Interviewer: How does a nanobody grip a surface where exposed hydrophobic side chains lie among charged ones? That is the problem on this two-component response regulator from Methanoregulaceae.

The target, possibly one domain of the protein, is: MSSARILIVEDDDVIASLLEWRVKKLGYEVCGKAANGPDALDLVQNEEPSLVLLDIGLPGTLDGIETARRIRKISKASVVFVTGYSQGEIIDRAKTTYPDGFILKPFGDDDLRVGIELALH

The starting nanobody is: EVQLVESGGGLVQPGGSLRLSCAASGRTSSDKLMAWFRQAPGQEREFVAGIRLDDGTLLYADSVRGRFTNSRDNSKNTLYLQMNSLRAEDTAVYYCAAWDLDYDFIDDNYKDLAYWGQGTLVTVSS

Here is the predicted structure of the unmutated complex.
């Protein structure tokens, strides 16, 4: 059994690095990190992750919700949003991508562990 | 309480090198992140390089990868940043930052919760 391979999509380098460290501490492989939607799509194609941890608030014209929608078209990877947004309109928009979960910032290790495990189930 | 003191800044020509030091005193932890940030005039602080104290993993911003090397002397509790092939855009005040283990939640406001040094100026000018 190979361990799940996780792609991290987060524009803040420190947050992305902390996520990578915690994901590895939980026993998963991090196959890449992307700071924007276009790079994330390239890595999805090239690395074939099992799960994408995806920040809704990505910079640029391709936000995290649209990035997730495009990932669904090219991959069977699970998509879990990691977000500081709690507003209903943002969450309602994100639901239209049929994500495998949400993790709200700020979160601890248990939130991350459960979110990944449920999405990979 | 963590105290951080940076040193090693100065004036250097493009293509030159500098070595920054950050002496840390206070609590030690295998889970702490220590990092270098920099702030150019009119810009926000940006991440430069970091080290996870747990496993020693080295992290670099893309703009400095291959030119800067982060390292640590555990016996002196000192973080070093070797900066090579310096460019005009590297001109900034360089800050050392550290996070306490009690602060292990991922939070968009993480910079507000770091211990920061007072900074050391690096000027790259022809």
């Amino acid at each position: 059994m190979s361990s799940a391979r996780i792609l991290i999509v987060e524009d803040d380098d420190v947050i992305a690095s902390l996520l990578e460290w915690r994901v590895k501490k939980l026993g998963y492989e991090v196959c890449g990190k992307a700071a924007n939607g276009p790079d994330a799509l390239d890595l999805v194609q090239n690395e074939e992750p099992s799960l994408v941890l995806l920040d809704i608030g990505l910079p640029g014209t391709l936000d995290g919700i649209e990035t997730a929608r495009r990932i669904r078209k090219i991959s069977k990877a699970s998509v879990v949003f990691v977000t500081g947004y709690s507003q209903g309109e943002i969450i309602d928009r994100a639901k239209t991508t049929y994500p495998d979960g949400f993790i709200l910032k700020p979160f601890g290790d248990d939130d991350l562990r459960v979110g990944i495990e449920l999405a990979l189930h | 309480e963590v105290q951080l003191v940076e040193s090693g800044g100065g004036l250097v020509q493009p293509g030159g090198s500098l070595r920054l030091s950050c002496a840390a005193s206070g609590r030690t932890s295998s889970d702490k992140l220590m990092a270098w940030f920099r702030q150019a005039p009119g810009q926000e602080r940006e991440f430069v390089a970091g080290i996870r104290l747990d496993d020693g993993t080295l992290l670099y911003a893309d703009s400095v990868r291959g030119r800067f090397t982060n390292s640590r002397d555990n016996s002196k509790n000192t973080l070093y940043l070797q900066m090579n092939s310096l460019r005009a855009e590297d001109t900034a005040v360089y800050y050392c930052a550290a996070w306490d283990l009690d602060y292990d939640f991922i939070d968009d406001n993480y910079k507000d919760l770091a211990y920061w040094g007072q900074g050391t100026l690096v000027t790259v000018s022809s």

Designer: It has to bury the greasy groups while leaving the charges with partners or water. All structures and binding effects here are computed, with none measured. Numbering is sequential along each chain and follows no antibody scheme. Each mutation goes into the baseline, the best design so far.

Interviewer: What does D55T do in CDR2?

Designer: The design is inferior by the score. The aspartate only grazes the target's W21, and with threonine the nanobody cannot be placed reliably, so the contacts offer no explanation.

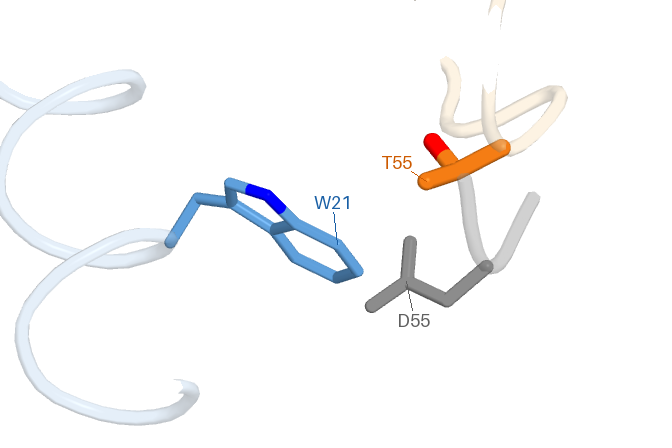
D55T beside target W21, with the old side chain gray, the new one orange and the target blue. These views use one predicted model apiece and draw its polar contacts as dashes; a bond that most other predictions lack is treated as absent in the text.

Interviewer: And R52V, in the same loop?

Designer: That design is more likely to bind, by the model, and becomes the baseline. Both side chains rest against the target's W21, and the binder's Y103 gains contact with target R22. A compact hydrophobic group may suit the tryptophan ring better than a long, flexible, charged one.

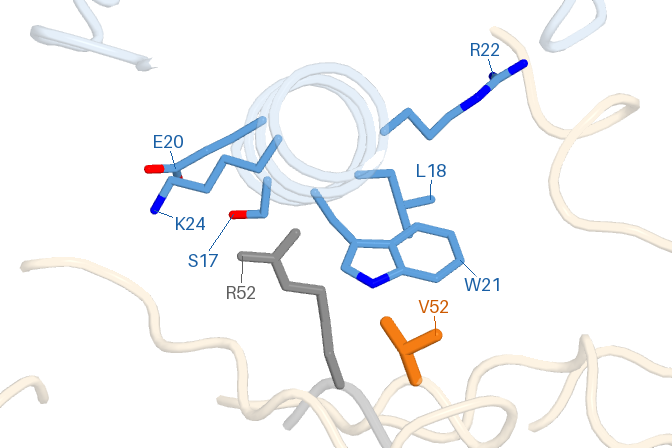
R52V with target S17, L18, E20, W21, R22 and K24.

Interviewer: How does T57L fare, also in CDR2?

Designer: By the score it is inferior, so threonine stays. Leucine lies against the target's W21 just as threonine does and finds no new partner. Extra hydrophobic bulk alone seems to offer nothing here.

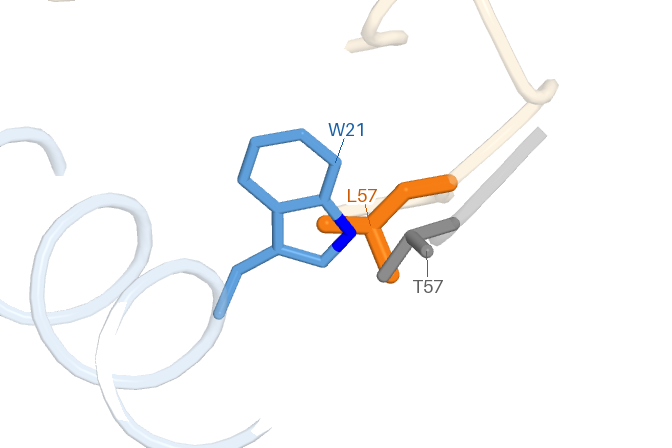
T57L beside target W21.

Interviewer: What about T57Y?

Designer: It is superior by the score and joins R52V in the baseline. Tyrosine keeps the contact with target W21 and adds a hydrogen bond to target E20, probably because its ring can cover the tryptophan while its hydroxyl reaches the acid. Elsewhere, binder L59 picks up target L18, while binder Y103 lets go of target R22.

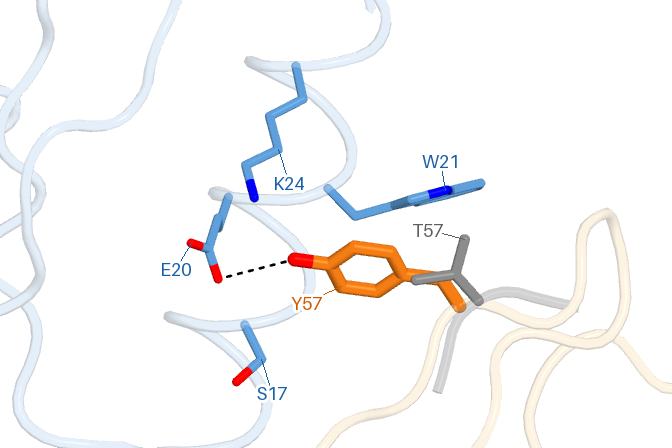
T57Y with target S17, E20, W21 and K24.

Interviewer: Over in CDR3, what happens with Y110V?

Designer: The model makes it less likely to bind. Tyrosine lies against the target's D12, V14 and I15 and hydrogen-bonds to D12. Valine keeps V14 and I15 but loses the aspartate. The nanobody also shifts on the target, rearranging other contacts, so the cost may not be purely local.

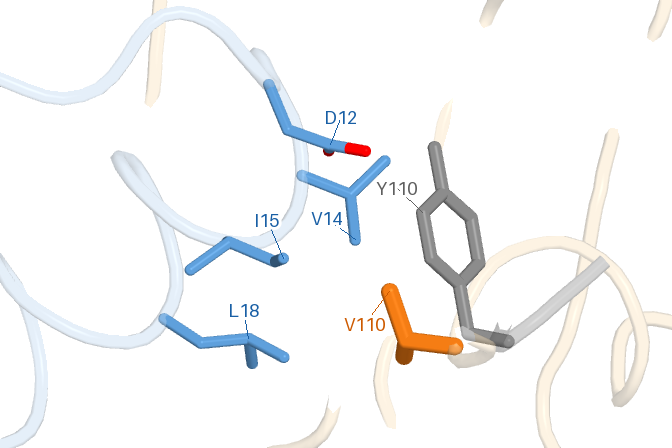
Y110V with target D12, V14, I15 and L18.

Interviewer: And Y110F?

Designer: This design is far inferior by the score. Phenylalanine touches the target's V14, I15 and L18, but has no hydroxyl for D12. Binder K111 forms a salt bridge with that aspartate, apparently without compensating. The missing hydrogen bond is a likely cause, though binder D54 and L59 also lose contact with target W21 and L18, respectively.

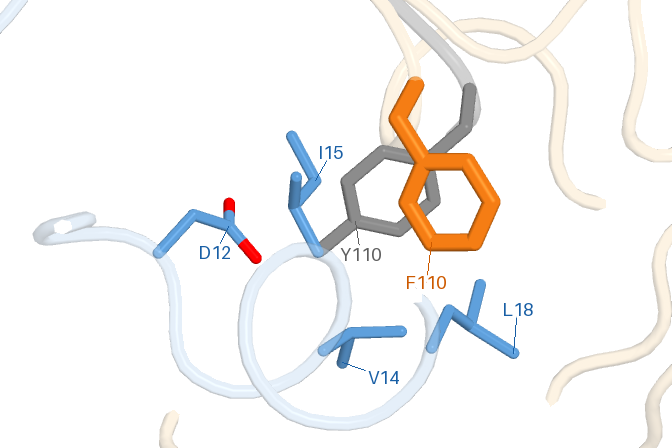
Y110F with target D12, V14, I15 and L18.

Interviewer: What comes of D31L, in CDR1?

Designer: By the model it is more likely to bind, and it is carried forward with R52V and T57Y. Neither residue makes a lasting contact with the target. Binder F105 gains target P106, while binder D54 and D104 lose target W21 and G108, respectively. These scattered changes don't explain the improvement.

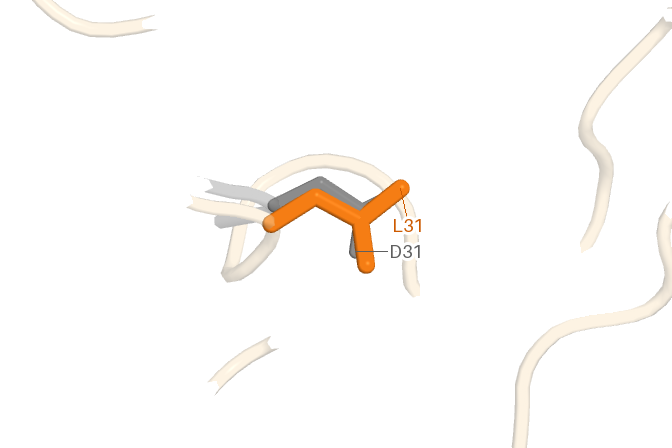
D31L, with no target residue close enough to be drawn.

Interviewer: Back in CDR2, how does L59I compare?

Designer: It is about level by the score, and the baseline keeps leucine. Leucine touches the target's S17 and L18, whereas isoleucine touches only S17, and binder D54 regains target W21. Reaching L18 from this position appears dispensable.

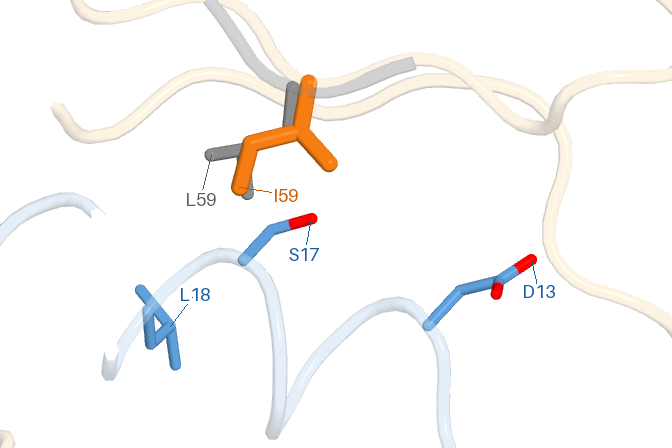
L59I with target D13, S17 and L18.

Interviewer: What does V52L do?

Designer: Leucine is inferior to valine by the score. It keeps the target's W21 and also reaches L18, but binder L33 loses its own contact with L18, and binder D104 loses target F107. The larger side chain may be crowding a neighbour out of space already well used.

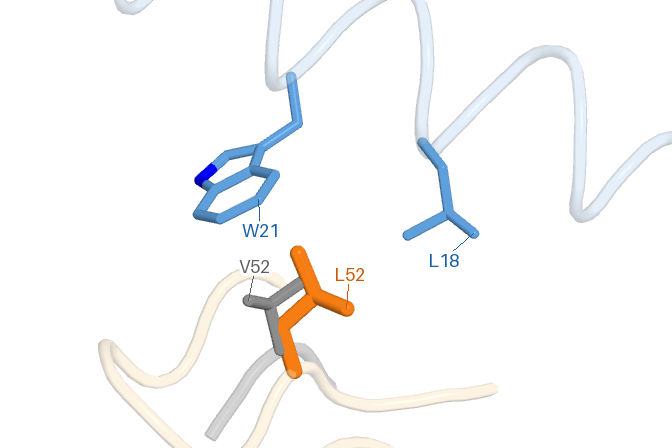
V52L with target L18 and W21.

Interviewer: And V52P?

Designer: That design is much less likely to bind, by the model. Proline still meets the target's W21, but the hydrogen bond from binder Y57 to target E20 disappears. A new one from binder Y103 to target K25 doesn't rescue it. Proline restricts the backbone and lacks an amide hydrogen, which may disturb how CDR2 presents Y57.

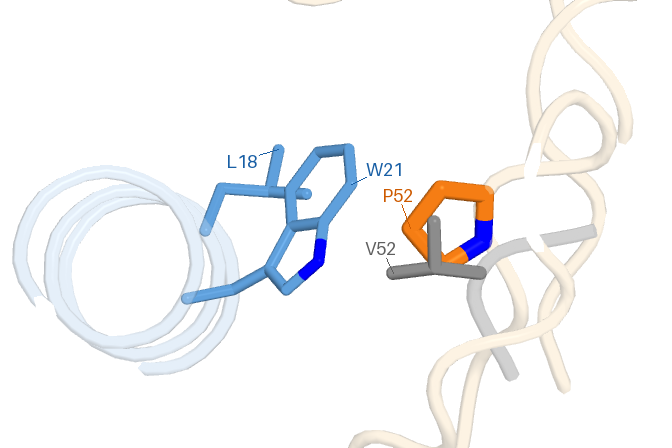
V52P with target L18 and W21.

Interviewer: How about Y103G, in CDR3?

Designer: By the score, it is inferior. In the baseline this tyrosine lies against the target's L18 and W21, while glycine only brushes W21 and R22. Binder D104 and F105 also lose target F107 and P106, respectively. Removing the ring probably both uncovers hydrophobic surface and loosens the loop.

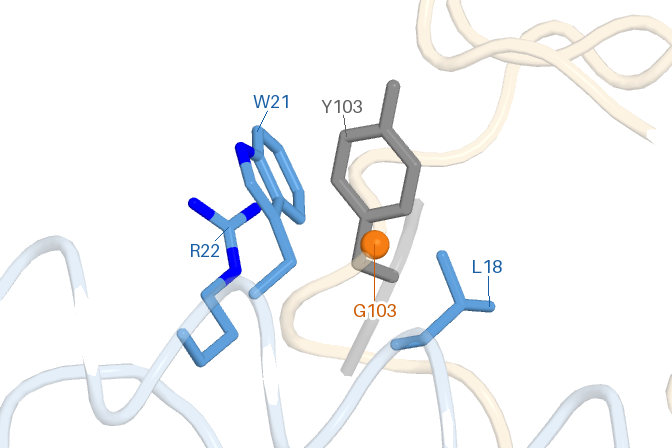
Y103G with target L18, W21 and R22.

Interviewer: Where does V52A land?

Designer: It is far inferior to the baseline by the score. Alanine hardly reaches the target's W21, which valine sits against, and binder Y57 again loses its hydrogen bond to target E20. Valine's bulk may serve both to cover the tryptophan and to support the neighbouring tyrosine.

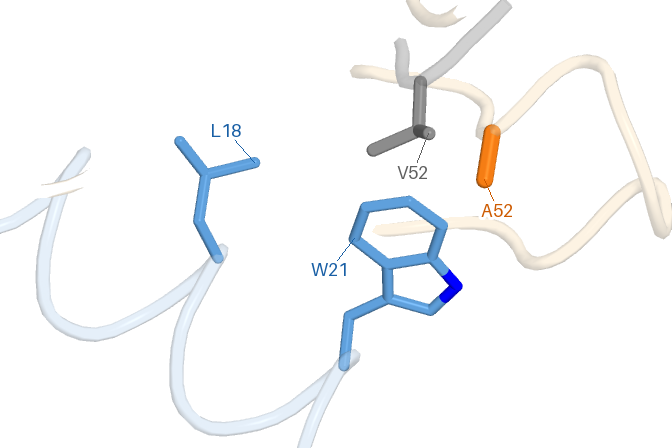
V52A with target L18 and W21.

Interviewer: What is the effect of L33H, in CDR1?

Designer: The nanobody becomes much less likely to bind, by the model. Leucine nestles against the target's L18, and histidine scarcely meets it. Binder F47 and F105 also lose target D13 and P106, respectively. A flat, polar ring is plausibly a poor match for this aliphatic spot.

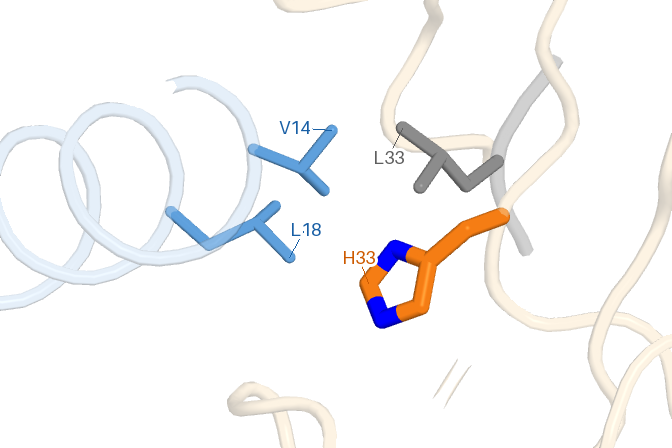
L33H with target V14 and L18.

Interviewer: And Y110M, in CDR3?

Designer: By the score, methionine is far inferior. Of tyrosine's target partners it keeps only I15, losing V14 and the hydrogen bond to D12. Binder F37 and I106 gain target V14 and I15, respectively, but the bond from binder Y57 to target E20 goes. A flexible hydrophobic chain seems unable to replace a rigid ring with a polar tip.

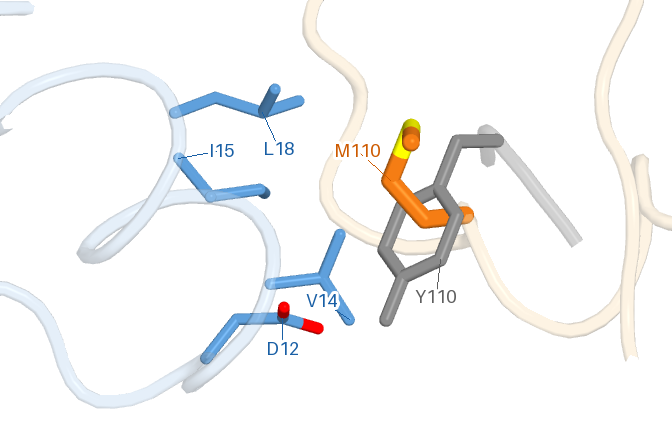
Y110M with target D12, V14, I15 and L18.

Interviewer: What does L59T give in CDR2?

Designer: A design about as likely to bind, by the model, so leucine remains. Threonine gives up the target's L18, stays against S17, and hydrogen-bonds to target S17 and K33. Binder F37, D54 and Y57 gain contacts too. New hydrogen bonds need not bring a net gain, perhaps because they replace bonds to water.

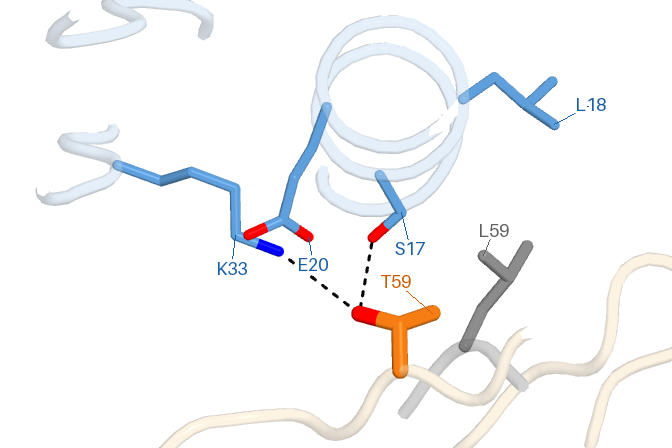
L59T with target S17, L18, E20 and K33.

Interviewer: And Y57L, in that same loop?

Designer: It is much less likely to bind, by the model. In the current baseline, tyrosine hydrogen-bonds to the target's E20 and K24 while resting on W21. Leucine retains only W21, and binder L33 and I106 both lose target L18. As with T57L, the inference is that hydrophobic contact alone is not enough here.

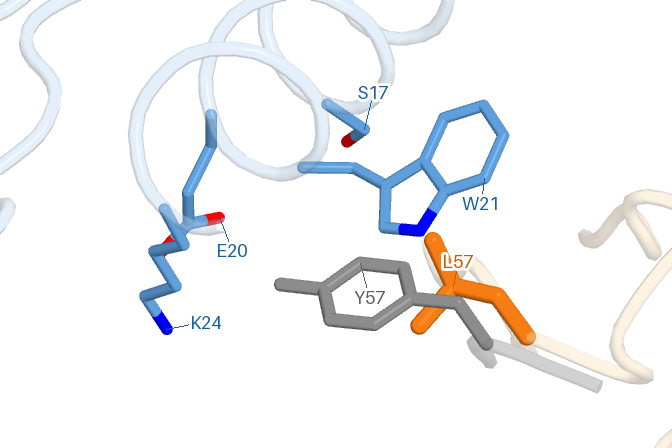
Y57L with target S17, E20, W21 and K24.

Interviewer: Which design is best overall?

Designer: The one carrying D31L, R52V and T57Y. It is far superior to the start by the score, though its predicted interface is only moderately confident.

Its sequence is: EVQLVESGGGLVQPGGSLRLSCAASGRTSSLKLMAWFRQAPGQEREFVAGIVLDDGYLLYADSVRGRFTNSRDNSKNTLYLQMNSLRAEDTAVYYCAAWDLDYDFIDDNYKDLAYWGQGTLVTVSS

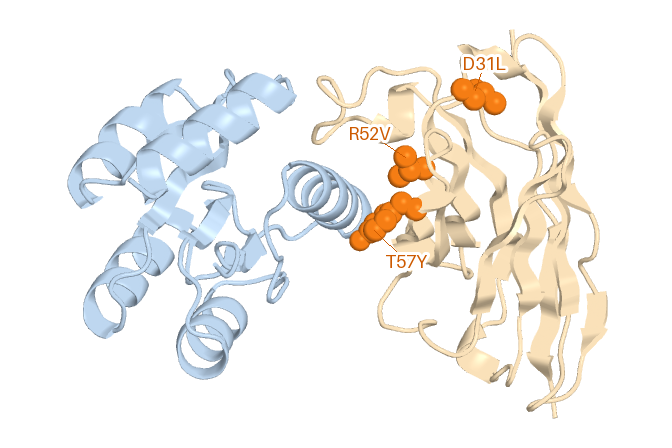
The final complex, with the target pale blue, the binder pale orange and the side chains from D31L, R52V and T57Y as orange spheres.

Interviewer: So what does this target want from a binder?

Designer: The predictions favor hydrophobic cover over the target's helical L18 and W21, supplied by the binder's L33, V52 and Y103. Position 52 is particular about size and shape, preferring valine to arginine, leucine, proline or alanine. At the charged edges they favor tyrosines that both pack and hydrogen-bond: binder Y57 on target W21, reaching E20 and K24, and binder Y110 on target V14 and I15, reaching D12.

Binder D104 and D108 form modelled salt bridges with target R22 and K105, respectively, though no mutation tests them. Binder position 59 tolerates leucine, isoleucine or threonine, and leucine at 31 and aspartate at 55 are favored for unclear reasons. The predictions argue against histidine at 33, glycine at 103, and above all trading the tyrosine at 57 or 110 for a purely hydrophobic side chain.